Side-chain swaps in a nanobody against 8-oxoguanine DNA glycosylase/AP lyase

The nanobody covered a patch of helices and adjoining loops on 8-oxoguanine DNA glycosylase/AP lyase, where hydrophobic side chains lay among charged and polar ones. All structures and binding effects described here were computed, and none was measured.

Target sequence: MKKIEDLLKLYEDKKEEIKERLLEFKKMINESNEIIFAELAFCLCTPQTKATTAWEAIKKLMNNGLLYRGSEEEIIPFLKGVRFEKNKAKYIVEARKKFTVDGKIQIKEFLLSFIDPLELREWLVKNVKGIGMKEAGHFIRNMGLSNNQLAILDVHILKNLKEFGIIEKIPKSLTKKEYLKIEDRMREFSKKIGIPLDELDLLLWSKETGFIFK

Starting nanobody: EVQLVESGGGVVQPGGSLRLSCAASGFTSDIVVMYWYRQAAGIERELIASIYRNGNIEYVDSVKGRFTISRDNSENTMYLQMNSLRAEDTGLYYCTAMEMILVGGLLRLSPAYWGQGTLVTVSS

Structure prediction before any mutation:
Amino acid sequence: MKKIEDLLKLYEDKKEEIKERLLEFKKMINESNEIIFAELAFCLCTPQTKATTAWEAIKKLMNNGLLYRGSEEEIIPFLKGVRFEKNKAKYIVEARKKFTVDGKIQIKEFLLSFIDPLELREWLVKNVKGIGMKEAGHFIRNMGLSNNQLAILDVHILKNLKEFGIIEKIPKSLTKKEYLKIEDRMREFSKKIGIPLDELDLLLWSKETGFIFK
Amino acid sequence: EVQLVESGGGVVQPGGSLRLSCAASGFTSDIVVMYWYRQAAGIERELIASIYRNGNIEYVDSVKGRFTISRDNSENTMYLQMNSLRAEDTGLYYCTAMEMILVGGLLRLSPAYWGQGTLVTVSS
């Protein structure tokens, strides 16, 4: 009761900033195919890597064109500071190939072909190496395509779900089955407290970090 | 055989309206995006409107507020309502589409399919 009241008060304090951030995400799908692919490549680079380091690497690859035309070997030197840079360069090149039609990256058309964000997430997880359920959900939300359907179950979100009694323990490993189960519970909580799932994600993140992140 | 057939072109005075149709047939899977392009004499084809399977719609600035793209919910027919027509809207109007195809067990976008075009002439 008191924990939920404190959360609702925080929501009132932050909701305009949260809604503004979600509007920014919704605009991302209007960007060029090159910018949208750069966001995917960024998401491929963030596991175990500081977000600022990953983004600076992706910006360099955008500016010199190697993100769009470079081999693994050409990309690797520009991933300085990105953990697992050889694997991530490989994942970037493989993803680029999957989204290329007649020599042009057409990731926007592919993303917008999905009506159901759950189907898009499943496709990304199965077909883009280096992306799990959390990373796929994160990318889909950053494109403004999550439509309050997806949870991004990072460590901060799971900690909060435990604190609110939505889960009893934080699982050591998060299988697809467990992910979907916890996601359903988070959806129920979202409905109970009247905060849409995409807003709840950013609210819980800001509660833990003090920031509304990108 | 995949086929896109445009219709509804014609001669109209400035300020007039036309409604273009694009009938799609022969696709083996879902059409995931449809476009309208136009081509004036001596100029490259210009993308003017897009409608995506998820409902997103995009326009080039020169037609915003004057043209409306739509798609029949029974699917395979796209429309372009053109209002407040201007002389610079004269050209050959093409319908295009892409489908989701299965290549080696993986979903991929097809290359774009093109119709033959329908002529729109805006003249006094």

Each chain was numbered sequentially, without an antibody numbering scheme. At the start, the binder's CDR1 loop met target E109 and S113, CDR2 lay against target K108, E109, L112, S113 and I115, and CDR3 reached across target V101, F110 and W123. Each design made one swap in the running best.

The first design, M to R at position 100 in CDR3, was a better predicted binder and became the running best. Methionine had rested against target F110, whereas arginine lay against target S113. Binder L106 also gained contact with target N127, and binder R108 a hydrogen bond to the backbone of target T100, so the benefit may have come from the loop settling differently.

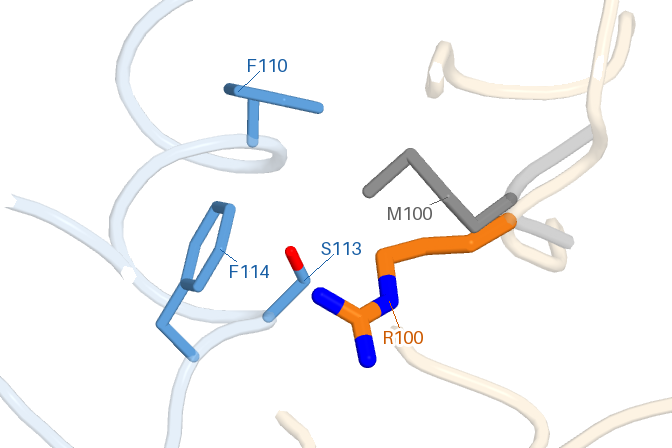
M to R at binder position 100 beside target F110, S113 and F114, with the old side chain gray, the new one orange and target residues blue. Each close-up shows one of several predicted models, with close polar atoms joined by dashes; the description keeps to bonds found in a majority of the models.

Swapping Y to G at position 35 in CDR1 had a strongly negative predicted effect. The tyrosine had pressed against target E109 and hydrogen-bonded to it, and with glycine the binder could not be placed reliably. Losing the ring probably left a gap and loosened the local structure.

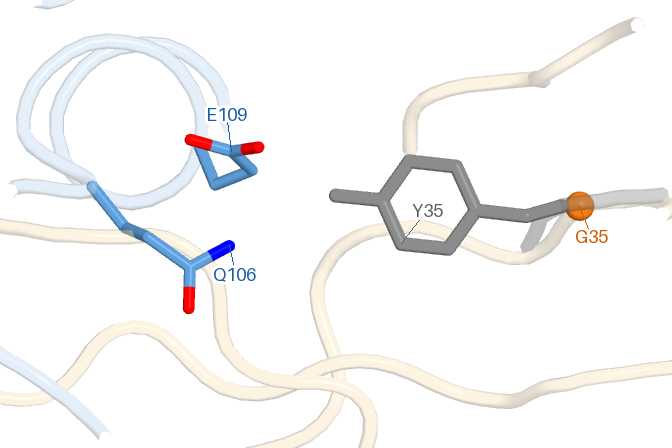
Y to G at binder position 35, laid onto the earlier design's pose, with target Q106 and E109.

Changing L to V at position 109 in CDR3 left predicted binding about the same and was not kept. The shorter valine held on to target E109 and F110 but no longer reached V101, while binder M98 lost target V101 and Q106. A smaller hydrophobic group apparently sufficed.

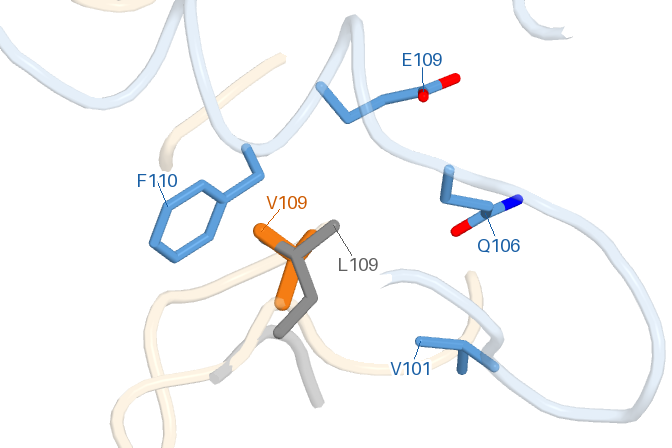
L to V at binder position 109, with target V101, Q106, E109 and F110.

The calculation was indifferent to N to F at position 54 in CDR2, so asparagine stayed. Contact shifted from target L112 to S113, F114 and I115. Binder R53 lost its hold on target S113 and I115, possibly cancelling the ring's gains, and a hydrogen bond from binder R108 moved from the backbone of target T100 to that of K98.

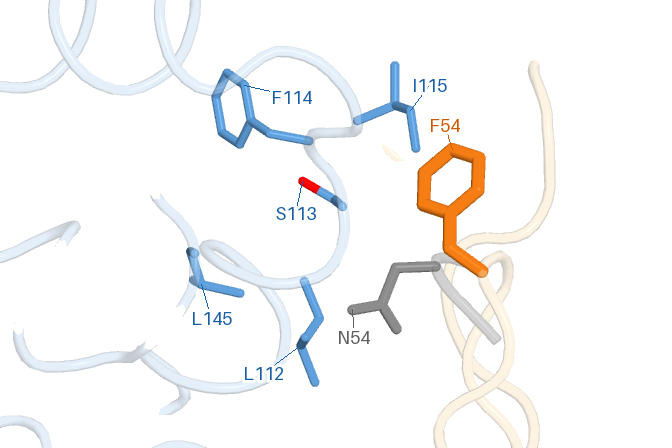
N to F at binder position 54, with target L112, S113, F114 and I115.

Replacing proline, P to A at position 111 in CDR3, made no clear predicted difference and was set aside. Both residues only grazed target V101 and D102, and the rigid proline ring seemed dispensable.

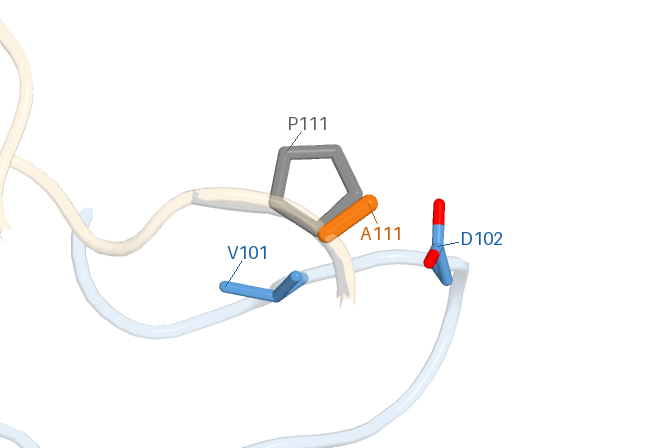
P to A at binder position 111, with target V101 and D102.

The design with L to H at position 109 was predicted to bind far more weakly. Leucine had nestled among target V101, E109 and F110, but histidine yielded no dependable model of the complex. Since valine had been tolerated, the likely problem was a polar, flat ring in a largely hydrophobic site.

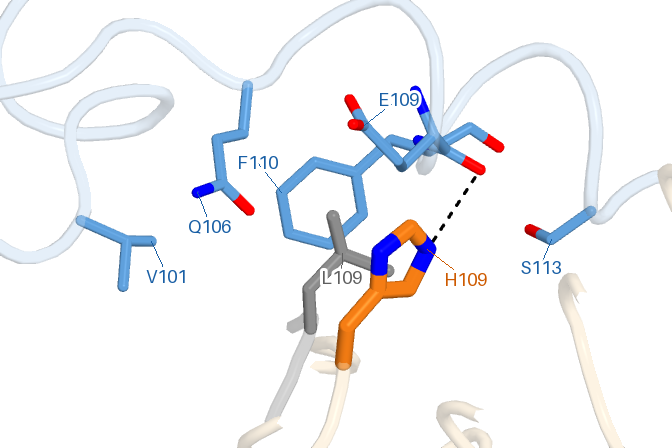
L to H at binder position 109, with target V101, Q106, E109 and F110.

A swap of L to W at position 106 in CDR3 was expected to hurt. Leucine had leaned on target N127, whereas tryptophan merely brushed target K98 and N127, and binder R108 lost its bond to the backbone of target T100. The large ring apparently found nowhere to bury itself among these polar residues.

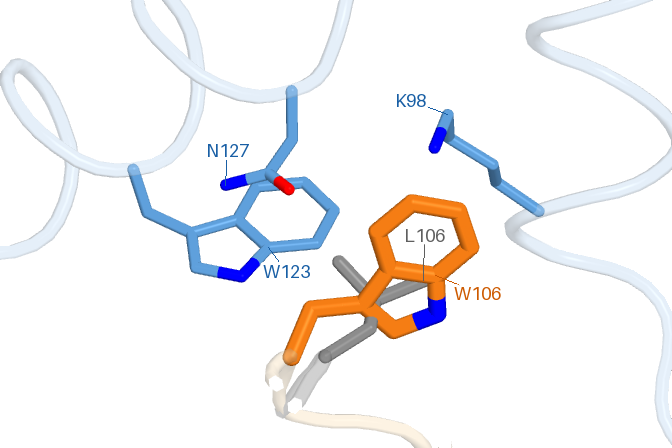
L to W at binder position 106, with target K98, W123 and N127.

Removing the same side chain, L to G at position 106, was neutral in the calculation and was not retained. Glycine made no lasting contact with the target, and the bond from binder R108 to target T100 again disappeared. Neither that bond nor leucine's contact with target N127 seemed to contribute much.

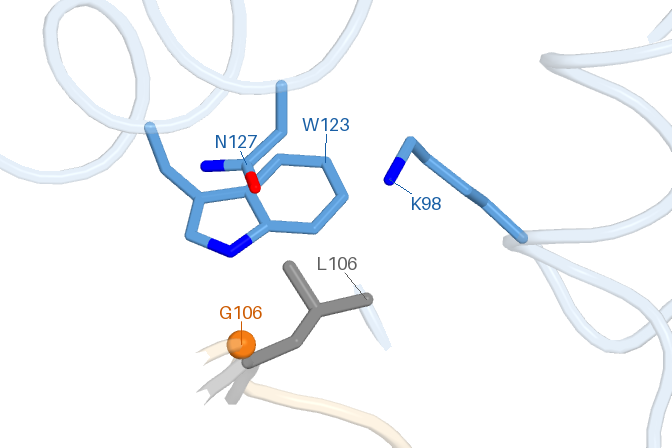
L to G at binder position 106, with target K98, W123 and N127.

Changing E to W at position 58 in CDR2 gave a poorer predicted binder. Glutamate had formed a salt bridge with target K108, and the uncharged tryptophan found no stable partner. Binder Y52 also lost target K108, and binder M98 lost target Q106, suggesting that the charge pair had helped seat the binder.

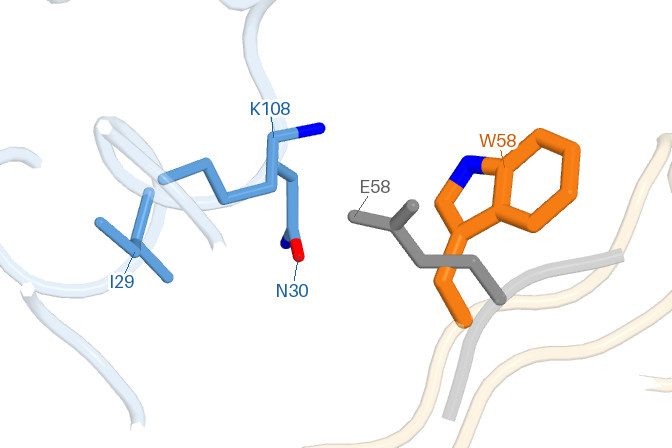
E to W at binder position 58, with target I29, N30 and K108.

With P to N at position 111, predicted binding was essentially unchanged, and proline remained. Asparagine settled against target D102, which proline had only skimmed, but the closer contact brought no evident benefit.

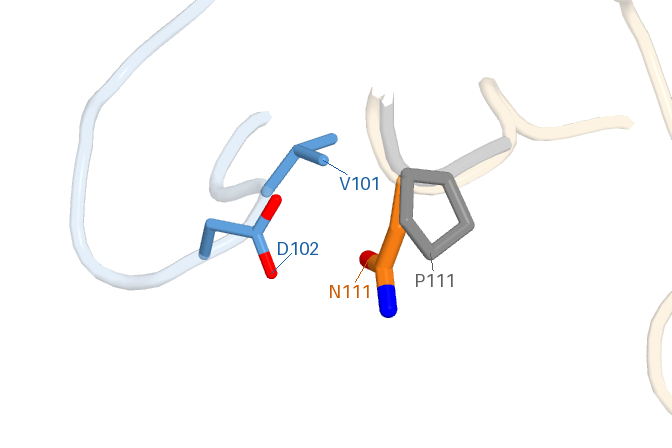
P to N at binder position 111, with target V101 and D102.

The calculation strongly disfavored V to K at position 33 in CDR1. Valine had sat against target E109, and although lysine offered that residue an opposite charge, no trustworthy binding arrangement emerged. The site may have been too cramped or too buried for a long, charged side chain.

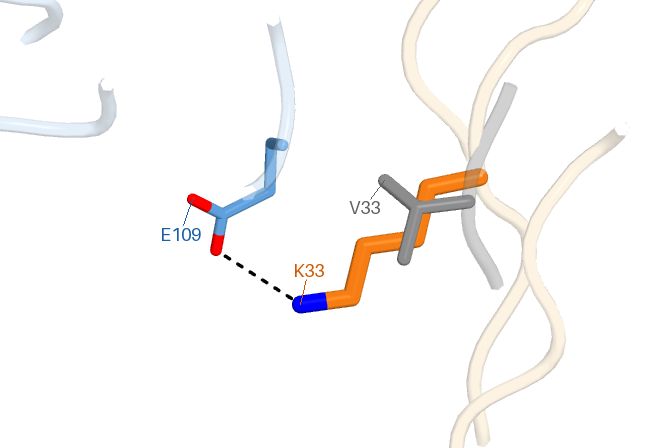
V to K at binder position 33, with target E109.

A charge reversal, R to D at position 108 in CDR3, had little predicted effect and was not adopted. Arginine had hydrogen-bonded to the backbone of target K97 and T100. Aspartate instead formed a salt bridge with target K98 and touched F110. These gains were perhaps offset as the backbone bonds went, binder L106 left target N127 and binder L109 left target V101.

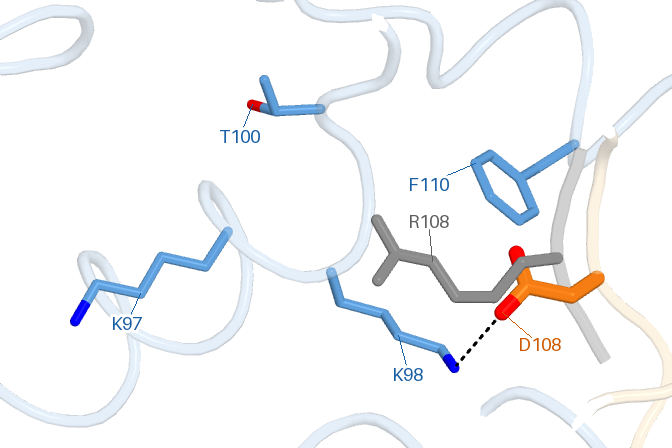
R to D at binder position 108, with target K97, K98, T100 and F110.

The design with L to N at position 106 was predicted to bind more tightly and became the running best. Asparagine only grazed target N127, and binder R108 lost its bond to target T100. However, binder Y35 gained a hydrogen bond to target Q106, and binder L107 met target F110. Given the results with tryptophan and glycine, a small polar side chain may have suited this polar edge while letting other residues fit better.

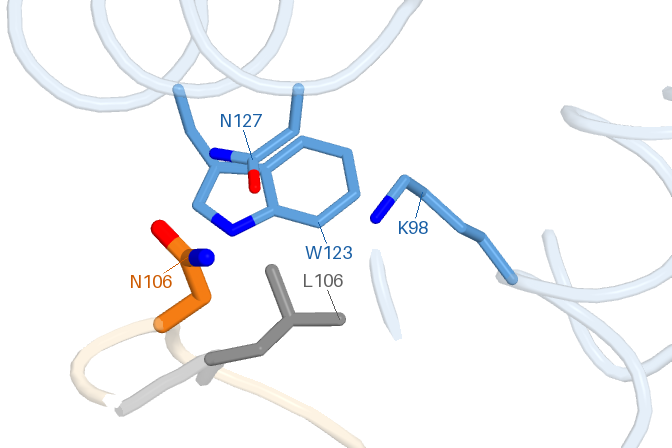
L to N at binder position 106, with target K98, W123 and N127.

Swapping M to I at position 98 in CDR3 was expected neither to help nor to hurt, and the running best stood. Methionine had contacted target V101 and Q106, while isoleucine scarcely reached Q106. A new hydrogen bond from binder R100 to target S113 may have compensated.

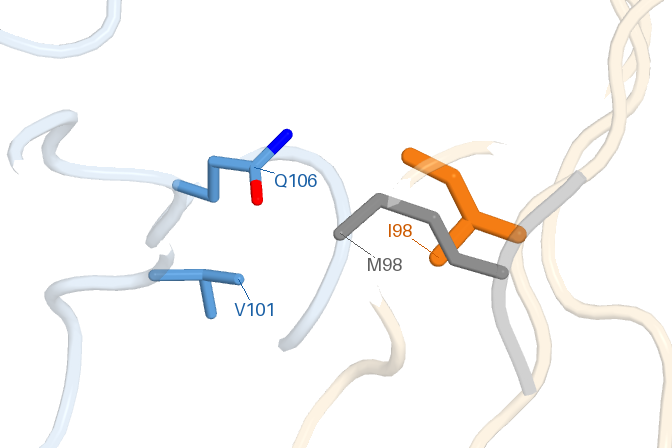
M to I at binder position 98, with target V101 and Q106.

For M to Q at position 98, the predicted effect was positive, and the swap was carried forward. Glutamine traded methionine's contacts with target V101 and Q106 for a hydrogen bond to Q106. Its amide plausibly matched that polar partner as neither hydrophobic residue could. Binder R108 gained contact with target K98 and binder L109 with target Q106, although binder Y35 lost its hydrogen bond to target E109.

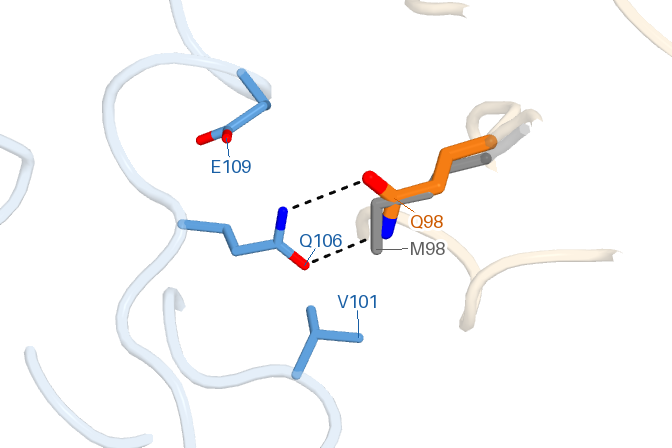
M to Q at binder position 98, with target V101, Q106 and E109.

The calculation favored R to V at position 53 in CDR2, which joined the running best. Arginine had hydrogen-bonded to the backbone of target S113 and touched I115, whereas valine fitted against both residues. Binder R100 also gained target F114, and binder L109 gained target E109. A compact hydrophobic group probably suited target I115 better than a flexible, charged one.

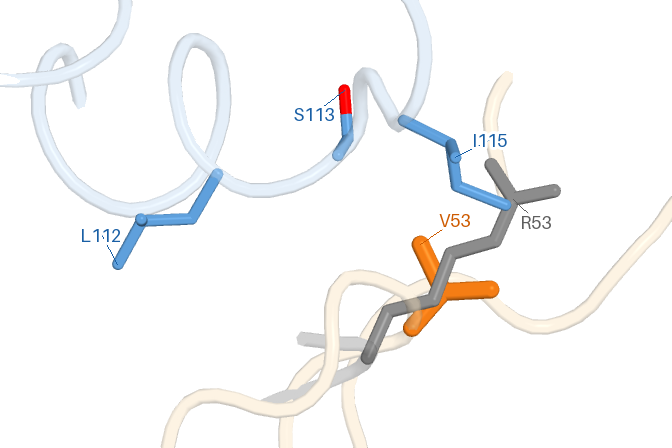
R to V at binder position 53, with target L112, S113 and I115.

Changing R to G at position 108 gave an equivalent predicted binder and was not kept. Contact with target K98 gave way to a faint touch on F110. Binder N106 gained hydrogen bonds to target K126 and N127 while binder R100 lost target F114, changes that may have balanced out.

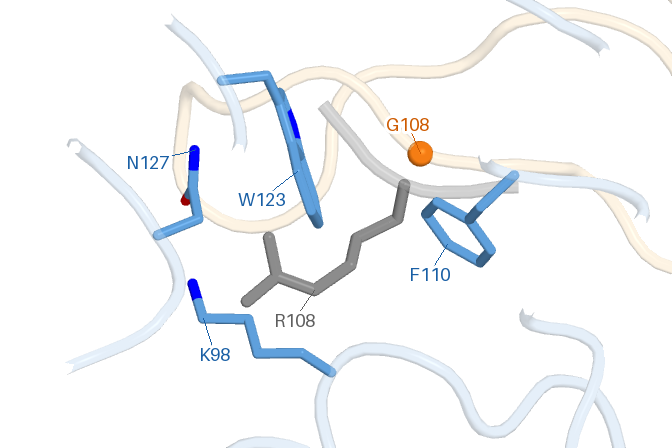
R to G at binder position 108, with target K98, F110, W123 and N127.

The best design overall combined R to V at position 53, M to Q at position 98, M to R at position 100 and L to N at position 106. It was a far better predicted binder than the starting nanobody, and its interface was modelled with confidence.

Final nanobody: EVQLVESGGGVVQPGGSLRLSCAASGFTSDIVVMYWYRQAAGIERELIASIYVNGNIEYVDSVKGRFTISRDNSENTMYLQMNSLRAEDTGLYYCTAQERILVGGNLRLSPAYWGQGTLVTVSS

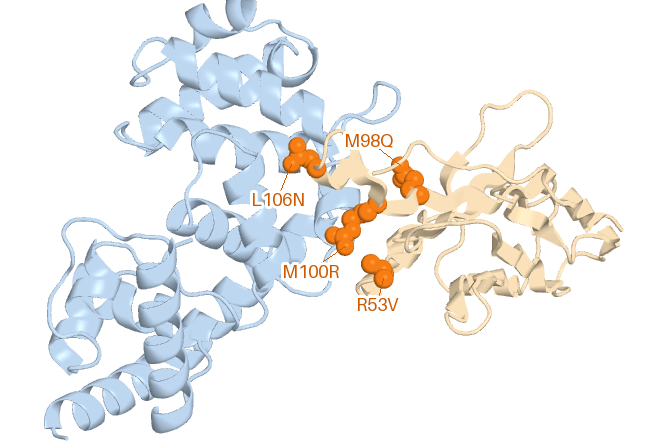
The whole final complex, with the target pale blue, the binder pale orange and side chains that differ from the start as orange spheres.

Overall, the predictions favored a binder that covered the target's hydrophobic residues and paired with the polar ones nearby. In CDR3, binder L109 lay on target V101 and F110, binder L107 on target F110 and W123, and the long side chain of binder R100 on target F110 and F114. Binder Y52, N54 and N56 gathered around target L112, and binder V32 and V53 met target S113. The preferred binder side chains were aliphatic at 109, compact and hydrophobic at 33 and 53, tyrosine at 35, acidic at 58 opposite target K108, an amide at 98 opposite target Q106, and small and polar at 106. Binder positions 54, 108 and 111 tolerated the swaps tried without predicted gain. The predictions argued against lysine at 33, glycine at 35, histidine at 109 and bulky tryptophan at 58 or 106.